Fitting a nanobody to a plasmid stabilization protein

A methionine sits amid the helical face of our target, a plasmid stabilization protein from Phyllobacteriaceae. Around it lie greasy side chains, a scattering of charges and, off to one side, the strand that begins the chain. The binder is a nanobody, which brings its loops CDR1, CDR2 and CDR3 to this surface.

The target sequence: MLVVTPRAARDLDDIHSYIAHDDPSAANDVMRRLVKALKMIAERPAIGRQGATGARRHEWSVPGLPYLIPYRVEAERVIILRVFHTARLRPLDWS

The starting nanobody: EVQLVESGGGLVQAGGSLRLSCVASGITISSKYAAWYRQPPGNERDWVATIIGSYTEYADSVKGRFTVSRDNAKNTLYLQMNSLEPEDTATYYCWDGNSQIWGQGTLVTVSS

Predicted complex (target, then binder):
Amino acid sequence: MLVVTPRAARDLDDIHSYIAHDDPSAANDVMRRLVKALKMIAERPAIGRQGATGARRHEWSVPGLPYLIPYRVEAERVIILRVFHTARLRPLDWS
Amino acid sequence: EVQLVESGGGLVQAGGSLRLSCVASGITISSKYAAWYRQPPGNERDWVATIIGSYTEYADSVKGRFTVSRDNAKNTLYLQMNSLEPEDTATYYCWDGNSQIWGQGTLVTVSS
Repeated sequence: MLVVTPRAARDLDDIHSYIAHDDPSAANDVMRRLVKALKMIAERPAIGRQGATGARRHEWSVPGLPYLIPYRVEAERVIILRVFHTARLRPLDWS
Repeated sequence: EVQLVESGGGLVQAGGSLRLSCVASGITISSKYAAWYRQPPGNERDWVATIIGSYTEYADSVKGRFTVSRDNAKNTLYLQMNSLEPEDTATYYCWDGNSQIWGQGTLVTVSS
């Protein structure tokens, strides 16, 4: 089951609004592709890279877009934690 | 207690219109990521529409006929259904991604 945290939902809305200011059609296209990625992660959570076994979150780099989606898999739920633009990503420890 | 309550279902003739509502109670929902699903009799639950902020997306089977919208002041999600067909007969559910809950559903029956 897909779970989208409040922070991830704000990330998505911010991404859409930011792009839509200059190019609404591009914003909609990016959102369509991001939503598709979320659904795919929910259906096949093993596709994302996992950190150290049992100690780290999973993450998925969206092909063709500069976005990273950290998520957790719990009790048959997939929890989307963030949707990050990779150009804004500092070398932070995700642990 | 957190609840989503769907309403507005009923019996309608083909070609008709209905407006479904989903009211959240017991919490303030961030409401940025929400969706409508439907379960036709004897079938699996199918995705109908998604709304994220101002972004909307629809299943191909309902594009041009259904419109999802939200009234943040009323903490309510809507589904406007026009040009209804017998194939639209289903129990309709709203879903909130933030609270991870479903409503109990509202039945829509479209007769020819």

Every structure and binding change here is computed, not measured. Residues are numbered sequentially along each chain, without an antibody numbering scheme. Substitutions are always in the binder, and each mutant is compared with the parent sequence, the best design so far.

Q: What's the predicted binding outcome of Y33F + Y55F?

A: A large reduction. In the parent, CDR1's Tyr33 packs against the target's Val4, Leu12 and Leu38, while CDR2's Tyr55 rests on its His16, Asn28 and Met31. The mutant has no reliable pose. Phenylalanine keeps each ring and drops only the hydroxyl, so packing alone does not explain the loss.

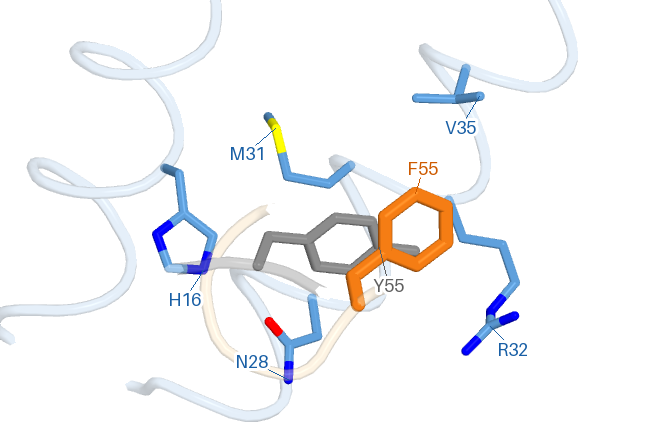
Y55F near the target's His16, Asn28 and Met31, with the old side chain gray, the new one orange and target residues blue. Throughout, dashed lines are the polar contacts of just the one model drawn; the discussion ignores those that don't recur across predictions.

Q: Does I52V + G53A + G97S make the nanobody a weaker binder?

A: Yes, much weaker in the prediction. The shorter Val52 keeps the target's Met31 but loses Leu12, and Ala53 meets its His16. In CDR3, Gly97 had a backbone hydrogen bond to the target's Val4, whereas Ser97 merely grazes its Asp13. The pose shifts, gaining some packing but breaking the salt bridge from binder Lys32 to Asp13 and bringing binder Glu44 near the target's like-charged Glu76. That rearrangement may matter more than any single side chain.

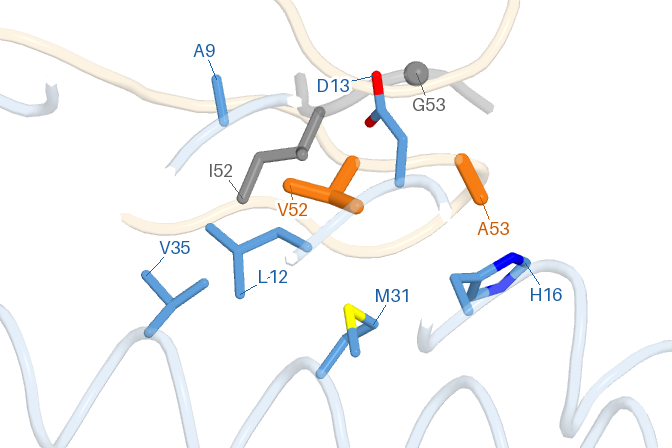
I52V and G53A beside the target's Leu12, Asp13, His16 and Met31.

Q: Is Y33I + N98D worth pursuing for binding?

A: No, it is predicted to bind far worse, with no dependable placement. Isoleucine removes the broad ring at position 33, and aspartate puts a charge where CDR3's Asn98 lay against the target's Pro6. Either could be a poor match for these nonpolar surfaces.

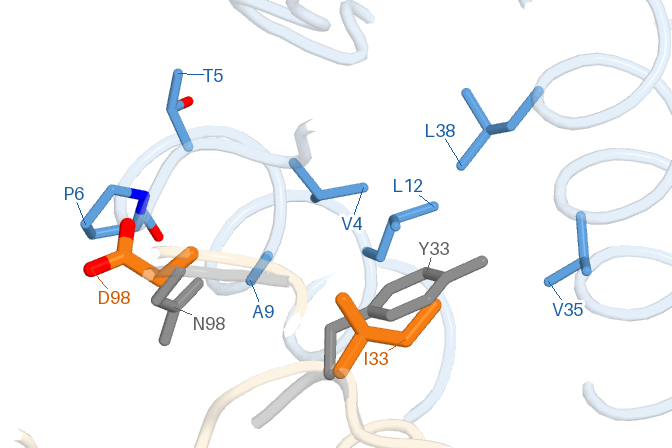
Y33I and N98D, overlaid on the parent's pose, near the target's Val4, Pro6, Leu12 and Leu38.

Q: Would I52K + Y55F + E57D be a stronger or a weaker candidate?

A: Much weaker, the model suggests, and it cannot settle on a pose. Ile52 sat against the target's Leu12 and Met31, probably an unwelcoming place for lysine's charge. Tyr55 also loses its hydroxyl, and Glu57, which brushed the target's Arg32 and Val35, gets shorter.

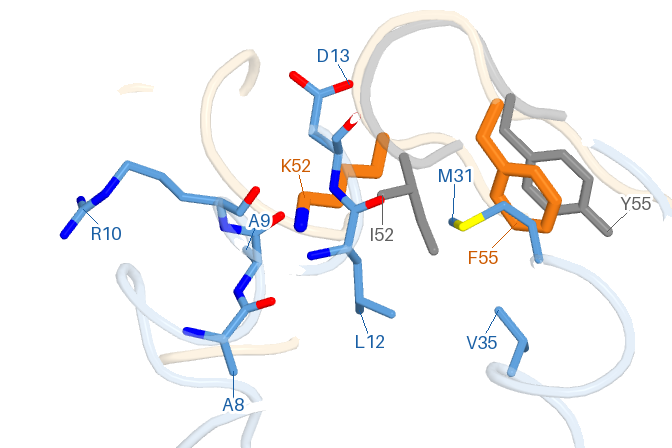
Y55F and I52K, overlaid on the parent's pose, with the target's Leu12, Asp13 and Met31.

Q: What does I52T + Y55R + E57D do to predicted affinity?

A: It lowers it sharply, leaving the docking uncertain. Threonine brings a hydroxyl to the greasy contact with the target's Leu12 and Met31, and arginine replaces a ring with a flexible, charged chain. Together with the shorter acid at 57, these plausibly undermine CDR2's fit.

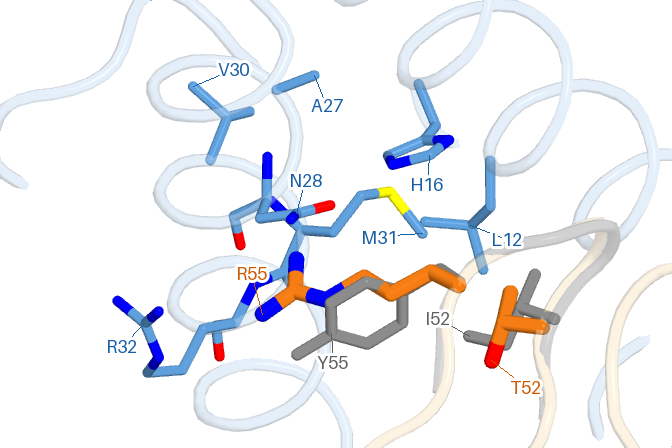
Y55R and I52T, overlaid on the parent's pose, by the target's Leu12, His16, Asn28 and Met31.

Q: How does Y55Q + E57W alter the interaction with the target?

A: The modelled interaction is greatly diminished, and no clear complex emerges. Glutamine offers the target's Met31 less flat surface than tyrosine did, while tryptophan puts bulk in place of an acid near its Arg32. Moving an aromatic ring along the loop apparently does not compensate.

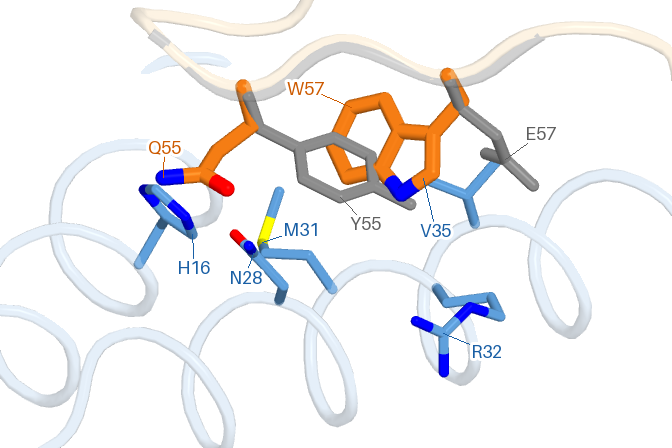
Y55Q and E57W, overlaid on the parent's pose, near the target's Met31, Arg32 and Val35.

Q: What comes of I52L + S54N for computed binding?

A: A steep reduction, with no trustworthy pose. Leucine is as greasy as isoleucine but branches differently, and asparagine is larger than Ser54, which only skimmed the target's Asp13 and His16. Shape may be the trouble, though the contacts do not settle it.

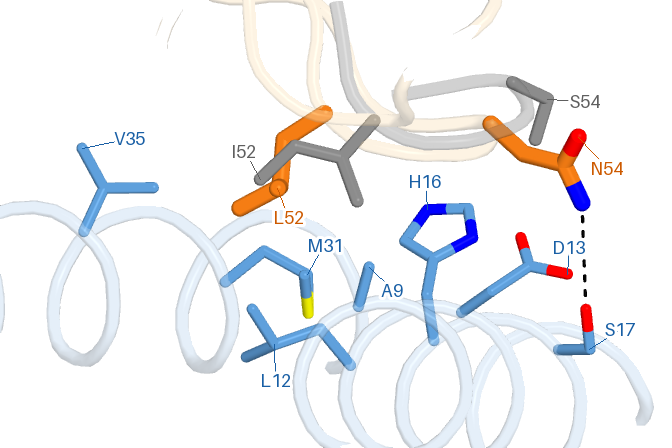
I52L and S54N alongside the target's Leu12, Asp13, His16 and Met31.

Q: Does I52W + Y55F + G97P + N98R weaken binding?

A: Yes, predicted binding falls a long way and the pose is unresolved. Tryptophan may crowd the target's Leu12 and Met31. Proline lacks a backbone NH and restricts the loop just where Gly97 bonded to the target's Val4. With Tyr55 and Asn98 changed too, no single culprit can be named.

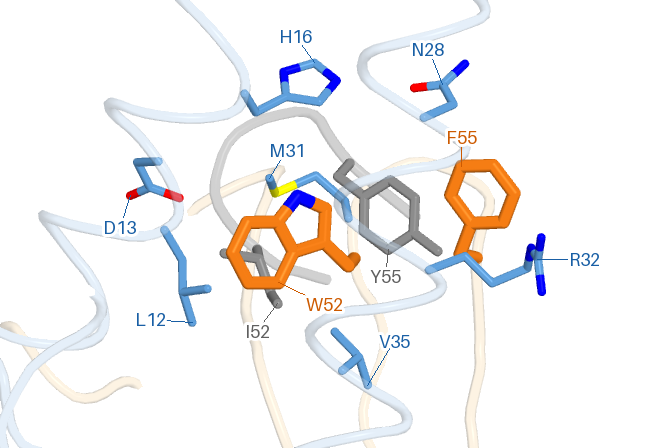
I52W and Y55F near the target's Leu12, His16 and Met31.

Q: Is S31N + A34M + G97S worth pursuing?

A: Yes, it is predicted to bind better. Where Gly97 bonded only to the target's Val4, Ser97 hydrogen-bonds to the backbone of both Leu2 and Val4 and packs on Val4. In CDR1, Asn31 makes light new contact with the target's Ala9, Arg10 and Asp13, while Met34 has no steady contact. Binder Lys32 trades its Asp13 salt bridge for packing on Pro6, and Tyr33 lets go of Leu12.

A firmer hold on the strand is a plausible cause, although G97S also appeared in the mutant whose pose shifted, so context matters. All three substitutions enter the parent sequence.

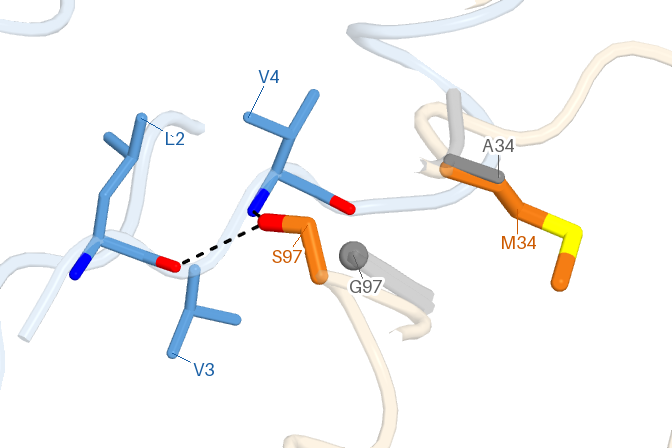
G97S and A34M with the target's Leu2, Val3 and Val4.

Q: Would S54T + E57G + S97G make a stronger or a weaker candidate?

A: Far weaker, by prediction, with no convincing pose. Glycine at 97 removes the side chain that accompanied the extra strand bond. Position 57 also loses its acid near the target's Arg32, and position 54 gains a methyl near its His16, so this is no clean test of Ser97.

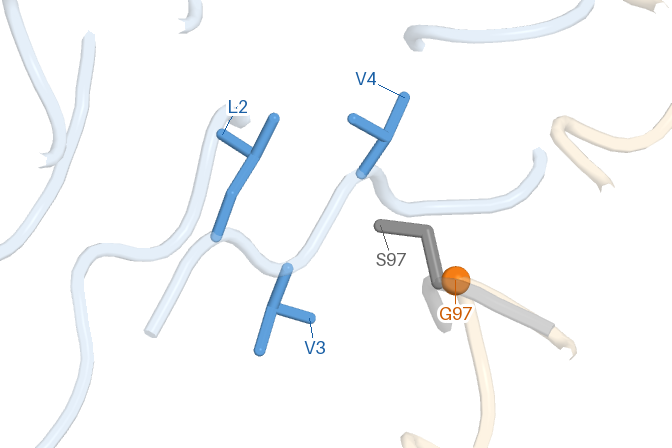
S97G, overlaid on the parent's pose, beside the target's Leu2, Val3 and Val4.

Q: What does K32S + E57I do to affinity?

A: It lowers the computed affinity heavily, and the binder finds no definite position. Serine has little of the reach that let Lys32 pack on the target's Pro6. Isoleucine removes a negative charge near the target's Arg32, which may matter more than that light contact suggests.

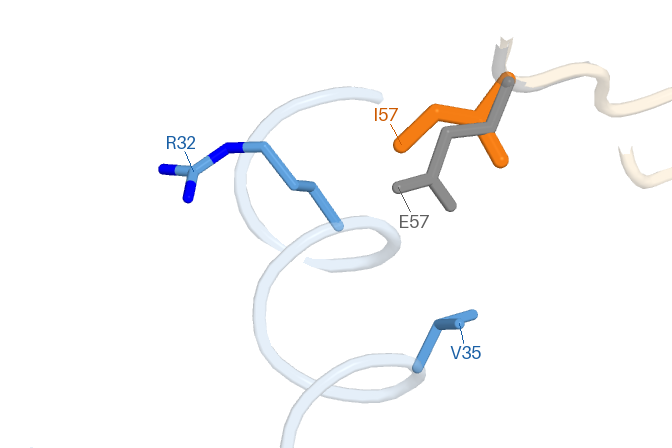
E57I, overlaid on the parent's pose, next to the target's Arg32 and Val35.

Q: How does K32I + S54T + N98L change the interaction?

A: It is predicted to be much diminished. Leu98 still packs on the target's Pro6, but Ile32 loses that contact, and Thr54 grazes only its His16. Binder Tyr33 picks up the target's Leu38, while Ser97 loses its bond to Leu2. The looser grip on the strand may contribute.

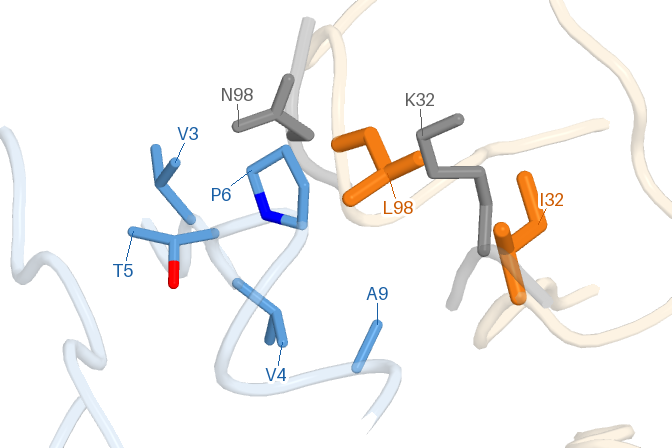
N98L and K32I around the target's Val4, Pro6 and Ala9.

Q: What's the expected binding outcome of K32N + N98A?

A: An improvement. Ala98 keeps the packing on the target's Pro6 with just a methyl group, and Asn32 only brushes Pro6 and Ala9. Binder Ser97 stops packing on Val4 but retains its hydrogen bonds. Thinner contacts do not explain a gain, though smaller side chains may sit more easily here. Both substitutions are carried forward.

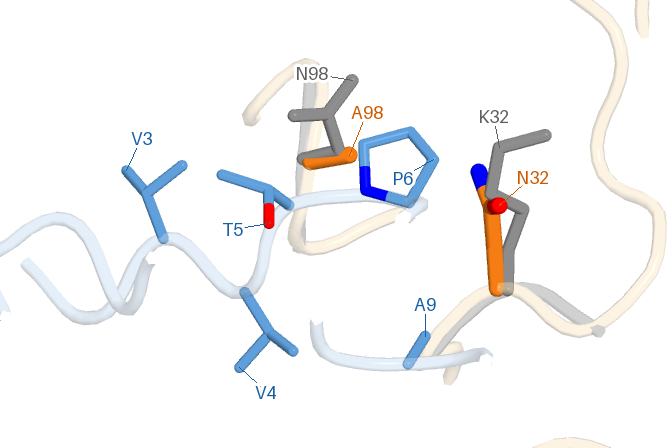
N98A and K32N by the target's Val4, Pro6 and Ala9.

Q: Does E57D + S97G + A98N + Q100L make this a weaker binder?

A: Yes, far weaker in the model, which cannot place it reliably. CDR3's Gln100 packed on the target's Met1 and Val3 and hydrogen-bonded to the Leu2 backbone. Leucine's side chain cannot form such a bond, and Ser97 disappears too, so the strand probably loses support. The Pro6 contact at 98 and the acid at 57 change as well.

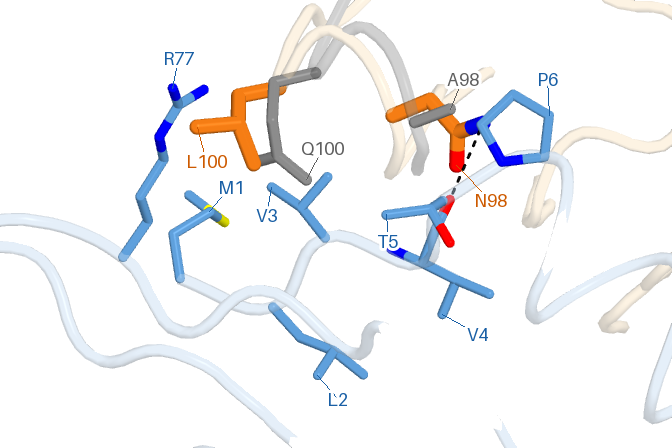
Q100L and A98N along the target's Met1, Leu2, Val3 and Pro6.

Q: Is Y33R + I52G + S54N + E57F worth pursuing?

A: No, its predicted binding is much worse and its pose indeterminate. Arginine puts a charge where Tyr33 met the target's Val4, and glycine strips away Ile52's packing on Ala9, Leu12 and Met31. That likely empties the greasy center, even before counting the larger residues at 54 and 57.

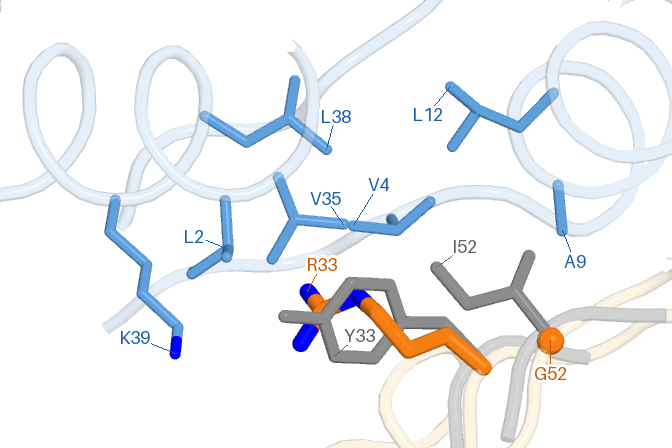
Y33R and I52G, overlaid on the parent's pose, among the target's Val4, Ala9 and Leu12.

Q: Would I52L + G53L be the stronger or the weaker candidate?

A: The weaker by far, it seems from the prediction, with no secure docking. Leucine again reshapes position 52, and a second leucine places a large greasy group where Gly53 just reached the target's Asp13. Crowding against the helix is a reasonable guess.

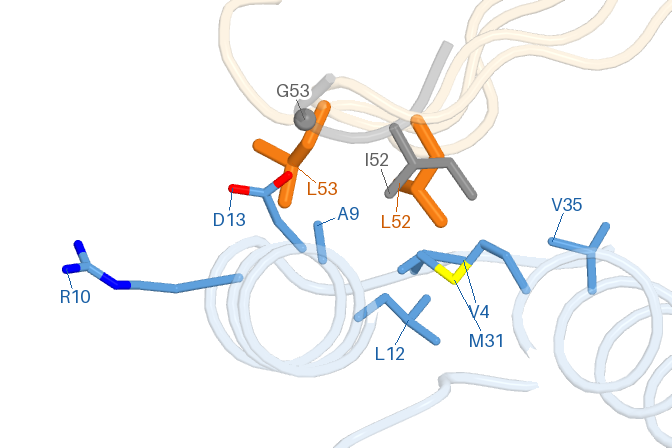
I52L and G53L facing the target's Ala9, Leu12, Asp13 and Met31.

Q: What does S30R + N31R + I52V + G53A do to predicted affinity?

A: It raises it. Where Asn31 barely reached the helix, Arg31 packs on the target's Arg10 and Asp13 and forms a salt bridge with Asp13, despite Arg10's like charge. Arg30 makes no steady contact. Val52 touches the greasy patch more lightly than isoleucine did, and Ala53 packs on Asp13. Binder Ser54 gains a hydrogen bond to the target's His16, while Tyr55 exchanges His16 for Val35.

I52V and G53A fared badly in an earlier combination, so their value probably depends on their neighbors. All four substitutions join the parent sequence.

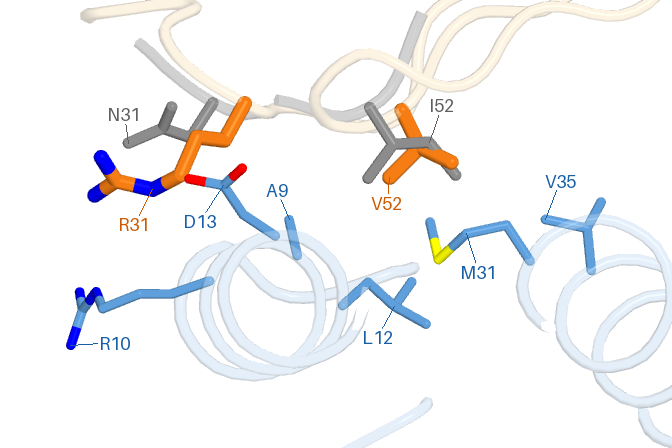
I52V and N31R with the target's Arg10, Leu12, Asp13 and Met31.

Q: How does Y33A + S54E + Y55L + A98S alter the interaction?

A: The computed interaction is severely diminished, with no credible pose. Tyr33 covered the target's Leu2 and Val4, and Tyr55 spanned its Asn28, Met31, Arg32 and Val35, so losing both rings probably costs much packing. Glutamate also replaces the serine bonded to the target's His16, and position 98 turns polar beside its Pro6.

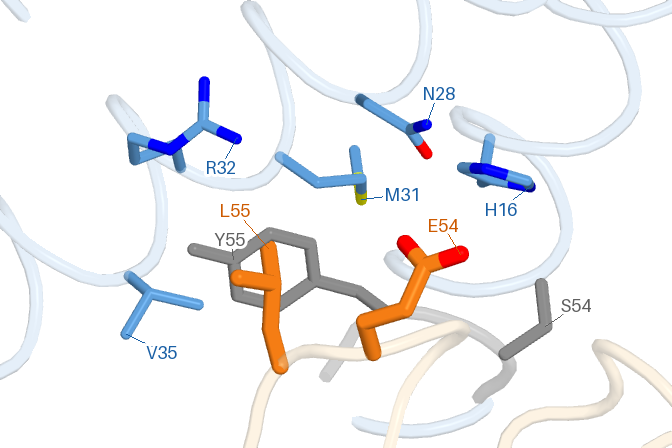
Y55L and S54E near the target's His16, Asn28, Met31 and Val35.

The best design overall carries S30R + S31R + K32N + A34M + I52V + G53A + G97S + N98A. It is predicted to bind far better than the starting nanobody, with a confidently modelled interface.

Its sequence: EVQLVESGGGLVQAGGSLRLSCVASGITIRRNYMAWYRQPPGNERDWVATIVASYTEYADSVKGRFTVSRDNAKNTLYLQMNSLEPEDTATYYCWDSASQIWGQGTLVTVSS

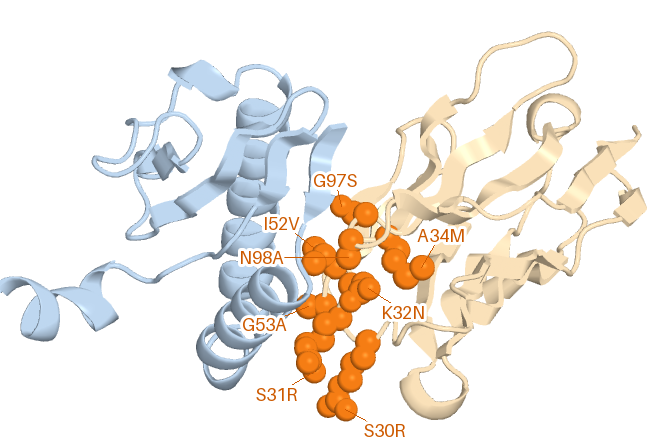
The final complex, with the target pale blue, the binder pale orange and side chains that differ from the start as orange spheres.

So what does this target want? Along its opening strand, the predictions favor hydrogen-bonding partners for the backbone, supplied by binder Ser97 and Gln100, with Tyr33 covering the target's Leu2 and Val4 and a small Ala98 against its Pro6. On the helices, they favor binder Tyr55 across the target's Met31 and a branched, nonpolar isoleucine or valine at 52. Around the rim, binder Arg31 and Ala53 meet the target's Asp13, Ser54 bonds to its His16, and Glu57 forms a salt bridge with its Lys39.

The predictions disfavor mutants that replace either tyrosine, put charge or bulk at 52, enlarge Ser54, change Glu57 or give up hydrogen bonds to the strand. Because substitutions always came in groups, these are patterns across combinations, and no one residue's contribution has been isolated.